User: The target is an AlpA family phage regulatory protein from Chryseobacterium: MQENRYMDLNSLIKYIPFTKATIYSKVNRNQIPFKKIGKKLIFSKEEIDRWIDEGGKMKKEVKIPVLVV

The starting binder is a nanobody, numbered sequentially along its chain: QVQLQESGGGLVQAGGSLRLSCAASGTTISTYDLGWYRQAPGKERELVAGIGSGGSTNYADSVKSRFTISRDNAKNTVYLQMNSLKPEDTAVYYCAAISSGYDIRLYWGQGTQVTVSS

Here is the predicted structure of the unmutated complex.
Amino acid sequence: MQENRYMDLNSLIKYIPFTKATIYSKVNRNQIPFKKIGKKLIFSKEEIDRWIDEGGKMKKEVKIPVLVV
Amino acid sequence: QVQLQESGGGLVQAGGSLRLSCAASGTTISTYDLGWYRQAPGKERELVAGIGSGGSTNYADSVKSRFTISRDNAKNTVYLQMNSLKPEDTAVYYCAAISSGYDIRLYWGQGTQVTVSS
């Protein structure tokens, strides 16, 4: 379980090859998974990895669990 | 089918220069953000330099002023000019490309070895 693996913006651009400008644009358009705590953007490494694996599609939060087979 | 192929690596003495190239096929990179990463034995892969589709750049602190990333969209190629090389720059260098549009795809090259001897 890696619930505590969070990245700020500077860490995220070291992790994937988006620039800061691209990340800001995607955040503003709700096209990348993020959380906002006050003015700070944070990104879950697990959510980012999954988001990349699925082609960058934003998941609609579903109340019914999607079970991994 | 998208592929990235790095070239230009090799053995160089400290203080020397190399220019890495990464040729893309199967897509046009003009709308992609691009990056160079490196991984030394026993270490985690780290960002070296990135360049956005709009031309913005970012660099690791350890390579600032010595390395320059650039892109040539007409040749579908990204470059890394490496000057004032140090033994600690020894690593496998990987080209990475990620689409910046609606549908995200991340691609990695197979890597090119850079070895800097003292």

How does it sit?

Model: All structures and binding effects here are computed, not measured. The nanobody covers the target's loop from Ile16 to Thr19. Its CDR1 and CDR2 supply hydrogen bonds around target Thr19 and Thr22, while framework Tyr37 and Leu47 meet target Ile16, Pro17 and Lys14. CDR3 lies against target Pro17 and Phe18 and reaches Lys26, Trp51, Ile52 and the stretch from Gly55 to Lys57.

User: Trial 1 combines I51F, G52V and D103S. In CDR2, Ile51 and Gly52 graze target Thr19; in CDR3, Asp103 forms a salt bridge with target Lys57. What happens?

Model: The variant ranks lower than the start, which remains the working design. It has no reliable pose. Added bulk may crowd CDR2, but the mutations cannot be judged separately.

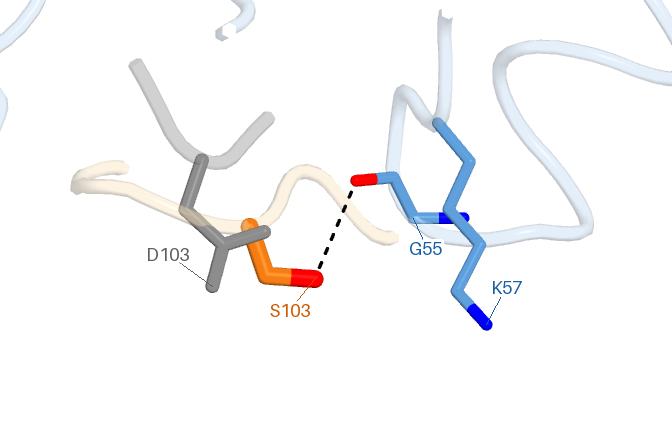
D103S near target Gly55 and Lys57, with the old side chain gray, the new one orange and target residues blue. In every panel, a dashed line is a polar contact in that particular model; only those that persist from model to model count as bonds in the text.

User: Trial 2 is I104V. Ile104 in CDR3 rests on target Phe18, Trp51, Gly55 and Gly56, with a backbone hydrogen bond to Gly55.

Model: This is predicted to impair binding, and the pose becomes uncertain. Valine is one carbon shorter and may fill the patch less well in this version of the loop.

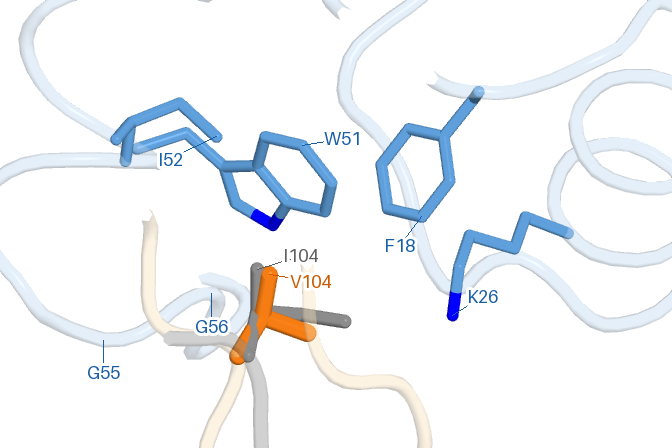
I104V overlaid on the earlier pose, near target Phe18, Trp51 and Gly55.

User: What about L106Y in trial 3? Leu106 in CDR3 lies against target Pro17 and Ile52.

Model: It underperforms in silico, without a dependable placement. A rigid ring with a polar tip may suit this nonpolar spot less well than leucine.

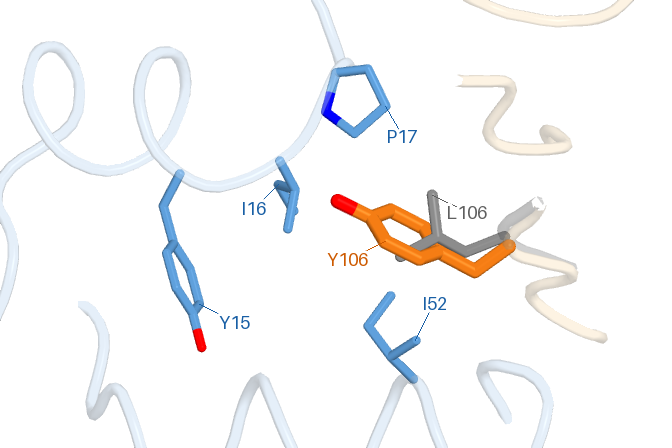
L106Y overlaid on the earlier pose, near target Pro17 and Ile52.

User: Trial 4 tries G52S alone, at the glycine that brushes target Thr19.

Model: The mutation is predicted to destabilize the complex. No clear pose emerges; perhaps there is little room for a side chain, or CDR2 needs glycine's backbone freedom.

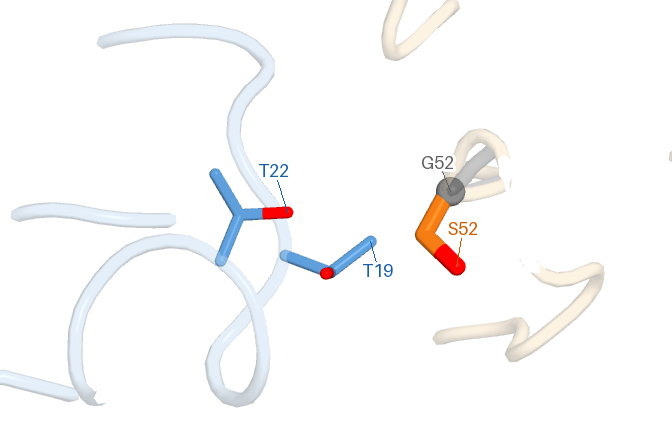
G52S overlaid on the earlier pose, near target Thr19 and Thr22.

User: Trial 5 joins G101H, I104V and R105L in CDR3. Gly101 skims target Lys26, Ile104 covers the patch around target Trp51, and Arg105 has no lasting contact.

Model: The set is inferior by the score, and its placement is unresolved. I104V already ranks lower alone, so this says little about the other two.

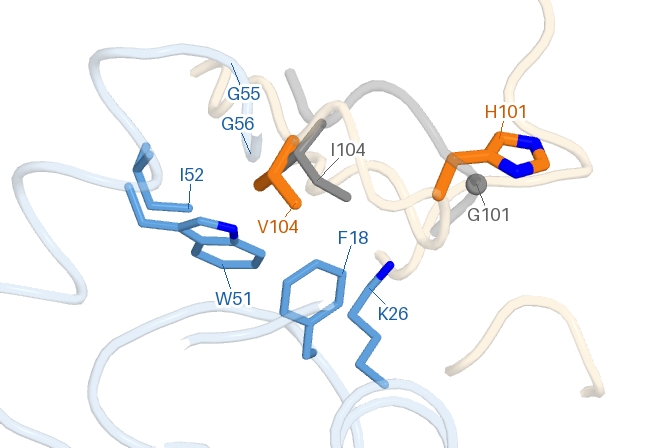
I104V and G101H overlaid on the earlier pose, near target Lys26, Trp51 and Gly55.

User: Trial 6 is S56Q. Ser56 in CDR2 hydrogen-bonds to target Thr19.

Model: Glutamine ranks lower and leaves the pose in doubt. It can form hydrogen bonds too, but may be too long for a partner within serine's short reach.

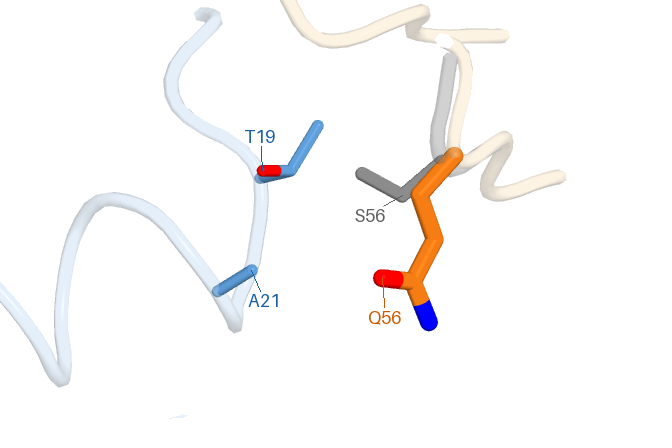
S56Q overlaid on the earlier pose, near target Thr19 and Ala21.

User: And S56R in trial 7, replacing the same partner of target Thr19?

Model: Arginine is predicted to impair binding, again with no trustworthy pose. With both a neutral and a charged replacement ranking lower, length looks a likelier cause than charge.

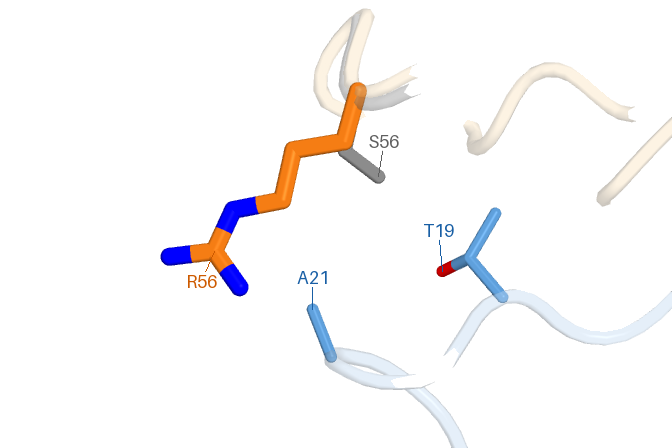
S56R overlaid on the earlier pose, near target Thr19 and Ala21.

User: Trial 8 is D103N, at the aspartate paired with target Lys57.

Model: It outperforms the start in silico and becomes the working design. The salt bridge is gone, and Asn103 only brushes target Gly55, so the contacts do not explain the gain. An exposed ion pair may be worth little, since water competes for both charges.

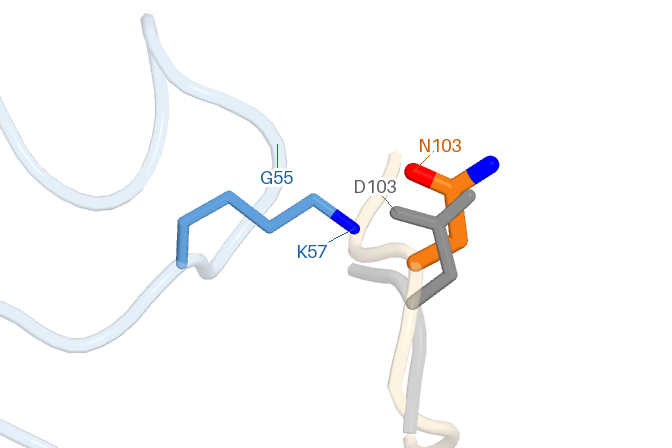
D103N near target Gly55 and Lys57.

User: Trial 9 brings L34E, I51V and L106Y. Leu34 in CDR1 grazes target Pro17, Ile51 grazes target Thr19, and Leu106 sits on target Pro17 and Ile52.

Model: This ranks far lower than the working design and cannot be placed reliably. L106Y is already unfavorable alone. Residue 34 usually points into a nanobody's core, so a charge there could add to the damage.

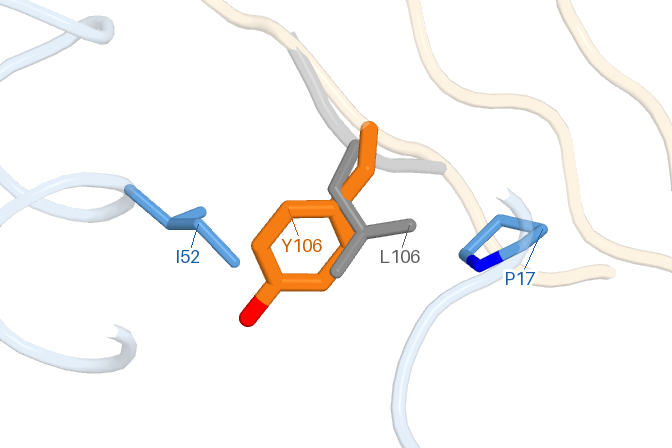
L106Y overlaid on the earlier pose, near target Pro17 and Ile52.

User: Trial 10 is S100A. Ser100 in CDR3 hydrogen-bonds through its backbone to target Lys26.

Model: The ranking is essentially unchanged, and the working design keeps serine. Ala100 makes the same backbone bond, which suggests that the hydroxyl contributes little.

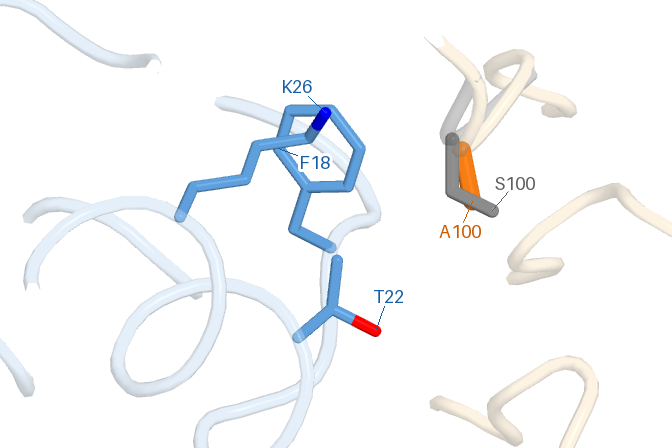
S100A near target Phe18, Thr22 and Lys26.

User: How does I104F fare in trial 11? It replaces the isoleucine on target Phe18, Trp51, Gly55 and Gly56.

Model: It is predicted to destabilize the complex greatly, and no firm pose remains. The ring may be too large, pushing the loop away from its backbone bond with target Gly55.

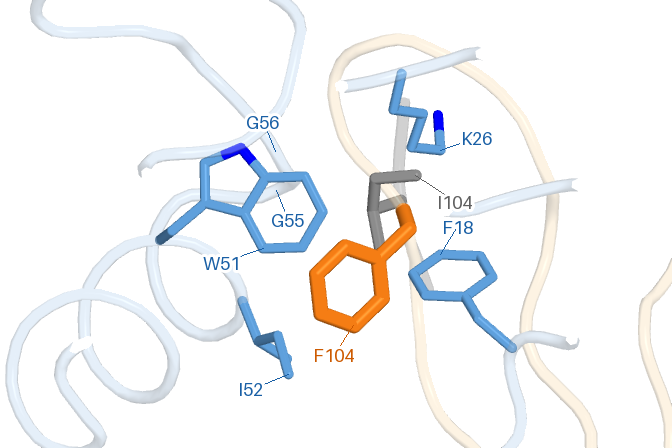
I104F overlaid on the earlier pose, near target Phe18, Trp51 and Gly55.

User: Trial 12 is A97D. Ala97, at the base of CDR3, makes only faint contact with target Pro17.

Model: The variant is far inferior by the score, with an uncertain pose. Aspartate may bury an unpaired charge and disturb the binder's neighboring Ala96 and Ile98, which both rest on target Pro17.

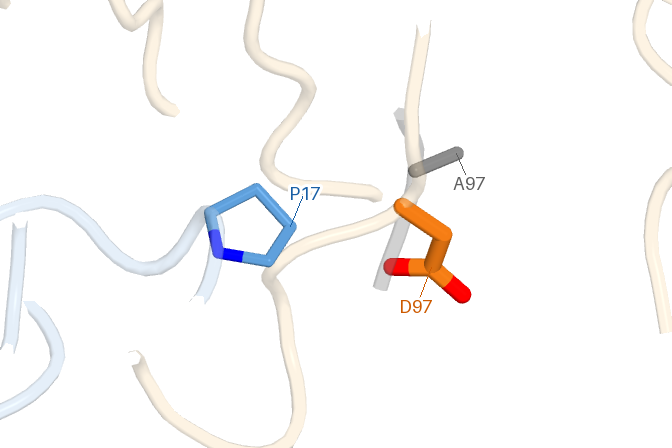
A97D overlaid on the earlier pose, near target Pro17.

User: Trial 13 is L34V, at the leucine that grazes target Pro17.

Model: Valine is predicted to improve binding and joins D103N in the working design. Its contact with target Pro17 is just as faint, so the interface offers no explanation. A smaller nonpolar residue might settle the binder's own core.

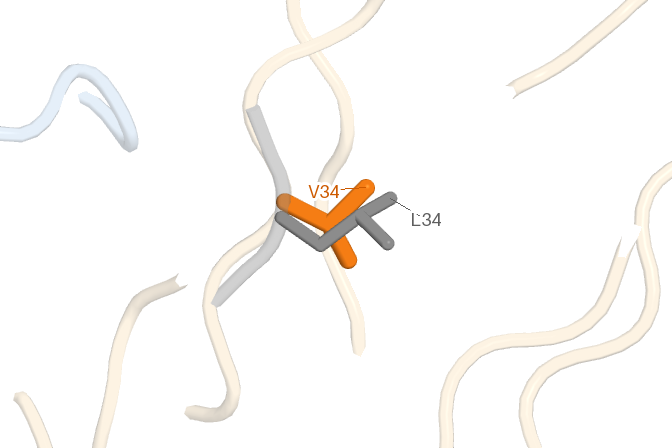
L34V, with no target residue close enough to be drawn.

User: Trial 14 combines G50R, Y102R and L106N. Gly50 in CDR2 skims target Thr19, Tyr102 in CDR3 skims target Gln31, Gly55 and Gly56, and Leu106 lies on target Pro17 and Ile52.

Model: Together they underperform badly in silico, giving no credible pose. Crowding at binder position 50 or lost nonpolar packing at 106 could be responsible, but neither is isolated.

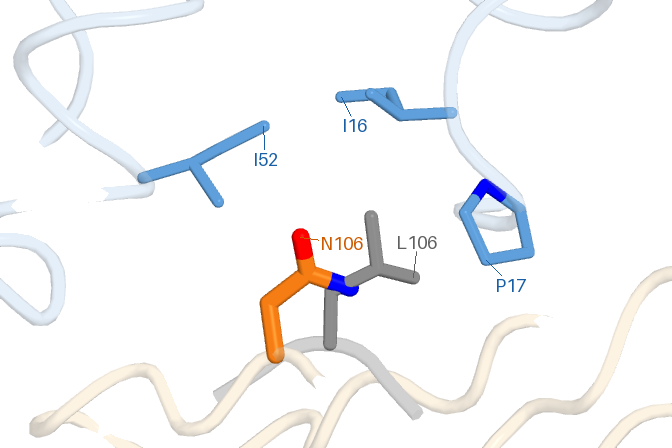
L106N near target Ile16, Pro17 and Ile52.

User: Trial 15 is N58D. Asn58 in CDR2 rests against target Thr19.

Model: This is predicted to stabilize the complex and is carried forward. Asp58 keeps that contact, adds packing against target Lys20 and hydrogen-bonds to its backbone. A carboxylate is a good acceptor for a backbone NH, and the lysine's positive charge may help, although no salt bridge appears.

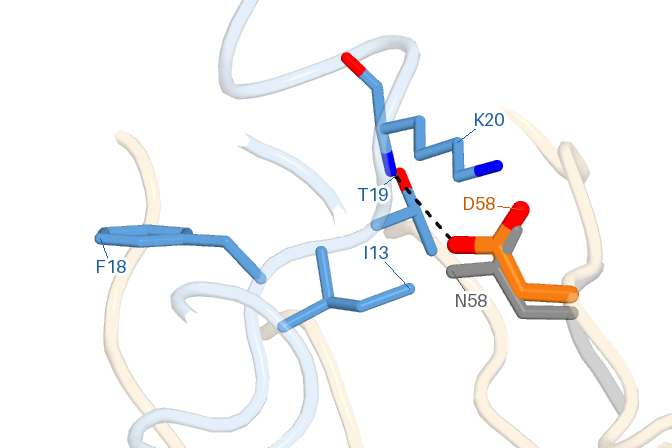
N58D near target Thr19 and Lys20.

User: Trial 16 changes CDR3 with S99R, Y102G and I104V. Ser99 brushes target Phe18, and Tyr102 now has no persistent contact. Ile104 sits on target Trp51 and Gly56, with its backbone bond to Gly55.

Model: The combination is superior by the score, and all three enter the working design. Arg99 still only brushes target Phe18, and Gly102 grazes target Gly55. Val104 keeps isoleucine's contacts and also packs against Gly55.

Glycine may let the loop settle differently, but no single mutation can take the credit. I104V ranks lower on its own in the starting design, so its effect may depend on the surrounding sequence, or its companions may outweigh it.

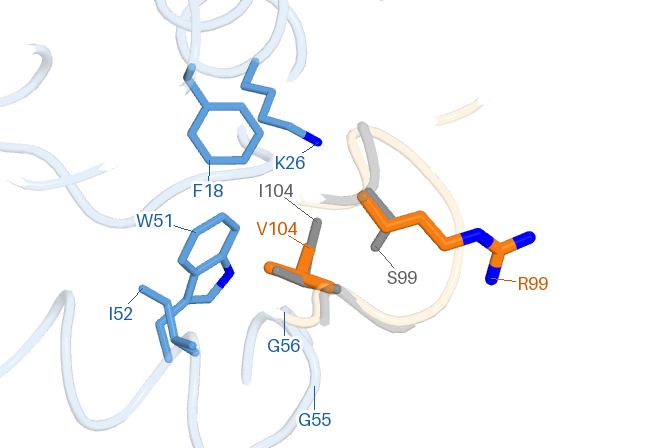
I104V and S99R near target Phe18, Trp51, Gly55 and Gly56.

User: Trial 17 is A96Y, S100K and N103H. Ala96 lies on target Pro17, Ser100 has its backbone bond to target Lys26, and Asn103 skims target Gly55 and Lys57.

Model: The set is predicted to impair binding severely, and the pose is unresolved. Tyrosine may not fit against target Pro17, and the new lysine may repel target Lys26, though their shares are unknown.

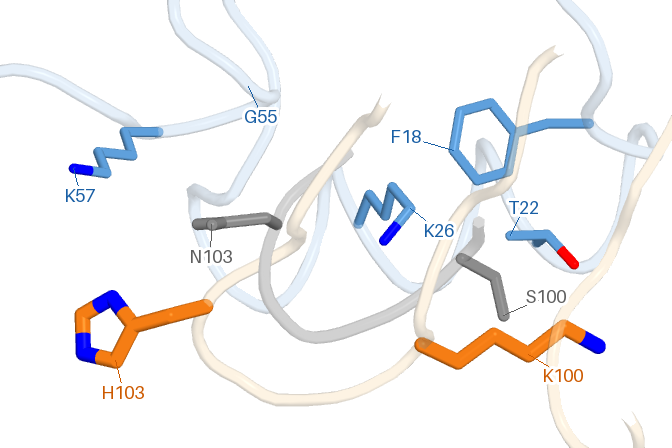
S100K and N103H near target Lys26, Gly55 and Lys57.

User: Trial 18 combines D33W, S56R and A96K. Asp33 in CDR1 packs against target Phe18 and Thr22 and hydrogen-bonds to Thr22 and the Thr19 backbone. Ser56 bonds to target Thr19, and Ala96 touches target Pro17.

Model: It ranks far lower, with no dependable pose. Tryptophan cannot accept hydrogen bonds as aspartate does, and lysine brings charge to a nonpolar contact. Either could matter, but only S56R is known to rank lower alone.

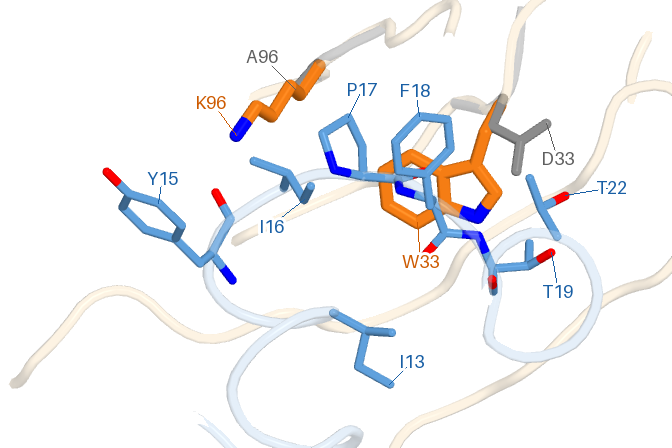
D33W and A96K overlaid on the earlier pose, near target Pro17, Phe18, Thr19 and Thr22.

User: Trial 19 is G52L, at the glycine lightly touching target Thr19.

Model: Leucine underperforms by a wide margin in silico and cannot be placed with confidence. Serine, leucine and the combination containing valine all rank lower, suggesting that this position has little tolerance for a side chain.

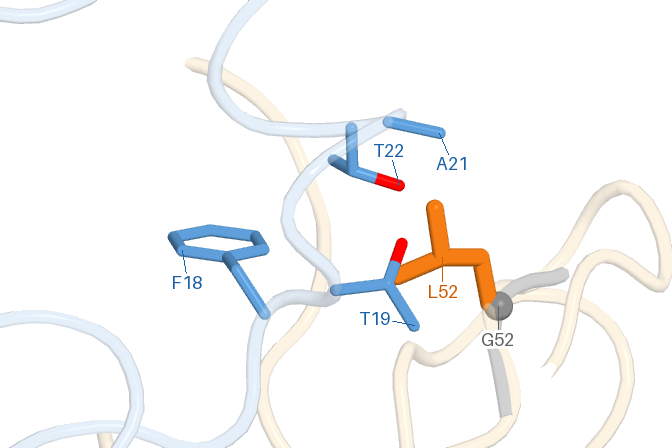
G52L overlaid on the earlier pose, near target Thr19 and Thr22.

User: Which design is best overall?

Model: The one from trial 16, carrying L34V, N58D, S99R, Y102G, D103N and I104V. It ranks far higher than the start, and its predicted interface is confident.

Its sequence is: QVQLQESGGGLVQAGGSLRLSCAASGTTISTYDVGWYRQAPGKERELVAGIGSGGSTDYADSVKSRFTISRDNAKNTVYLQMNSLKPEDTAVYYCAAIRSGGNVRLYWGQGTQVTVSS

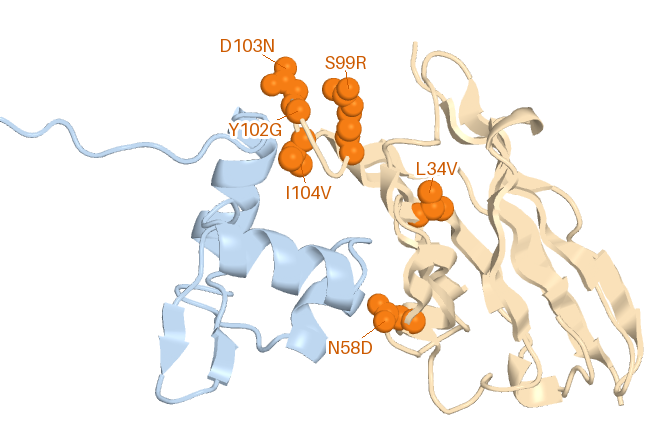
The whole final complex, with the target pale blue, the binder pale orange and side chains that differ from the start as orange spheres.

User: What does this target want from a binder?

Model: The predictions favor short polar side chains around target Thr19, Lys20 and Thr22, supplied by the binder's Asp33, Ser56 and Asp58. Target Pro17 and its neighbors take mostly nonpolar packing from binder Ala96, Ile98 and Leu106. Framework Tyr37 hydrogen-bonds to the backbone of target Ile13 and Ile16, and Leu47 rests on target Ile13 and Lys14.

Against target Trp51, Gly55 and Gly56, the favored binder residue at 104 is branched and aliphatic, with valine or isoleucine depending on context. Its backbone bonds to target Gly55, as that of binder residue 100 does to target Lys26, where serine and alanine serve about equally. In the binder, valine at 34 and asparagine at 103 are preferred, and the salt bridge to target Lys57 appears dispensable.

The predictions disfavor a side chain at binder position 52, long residues at 56, a negative charge at 97, and aromatic rings at 104 or 106.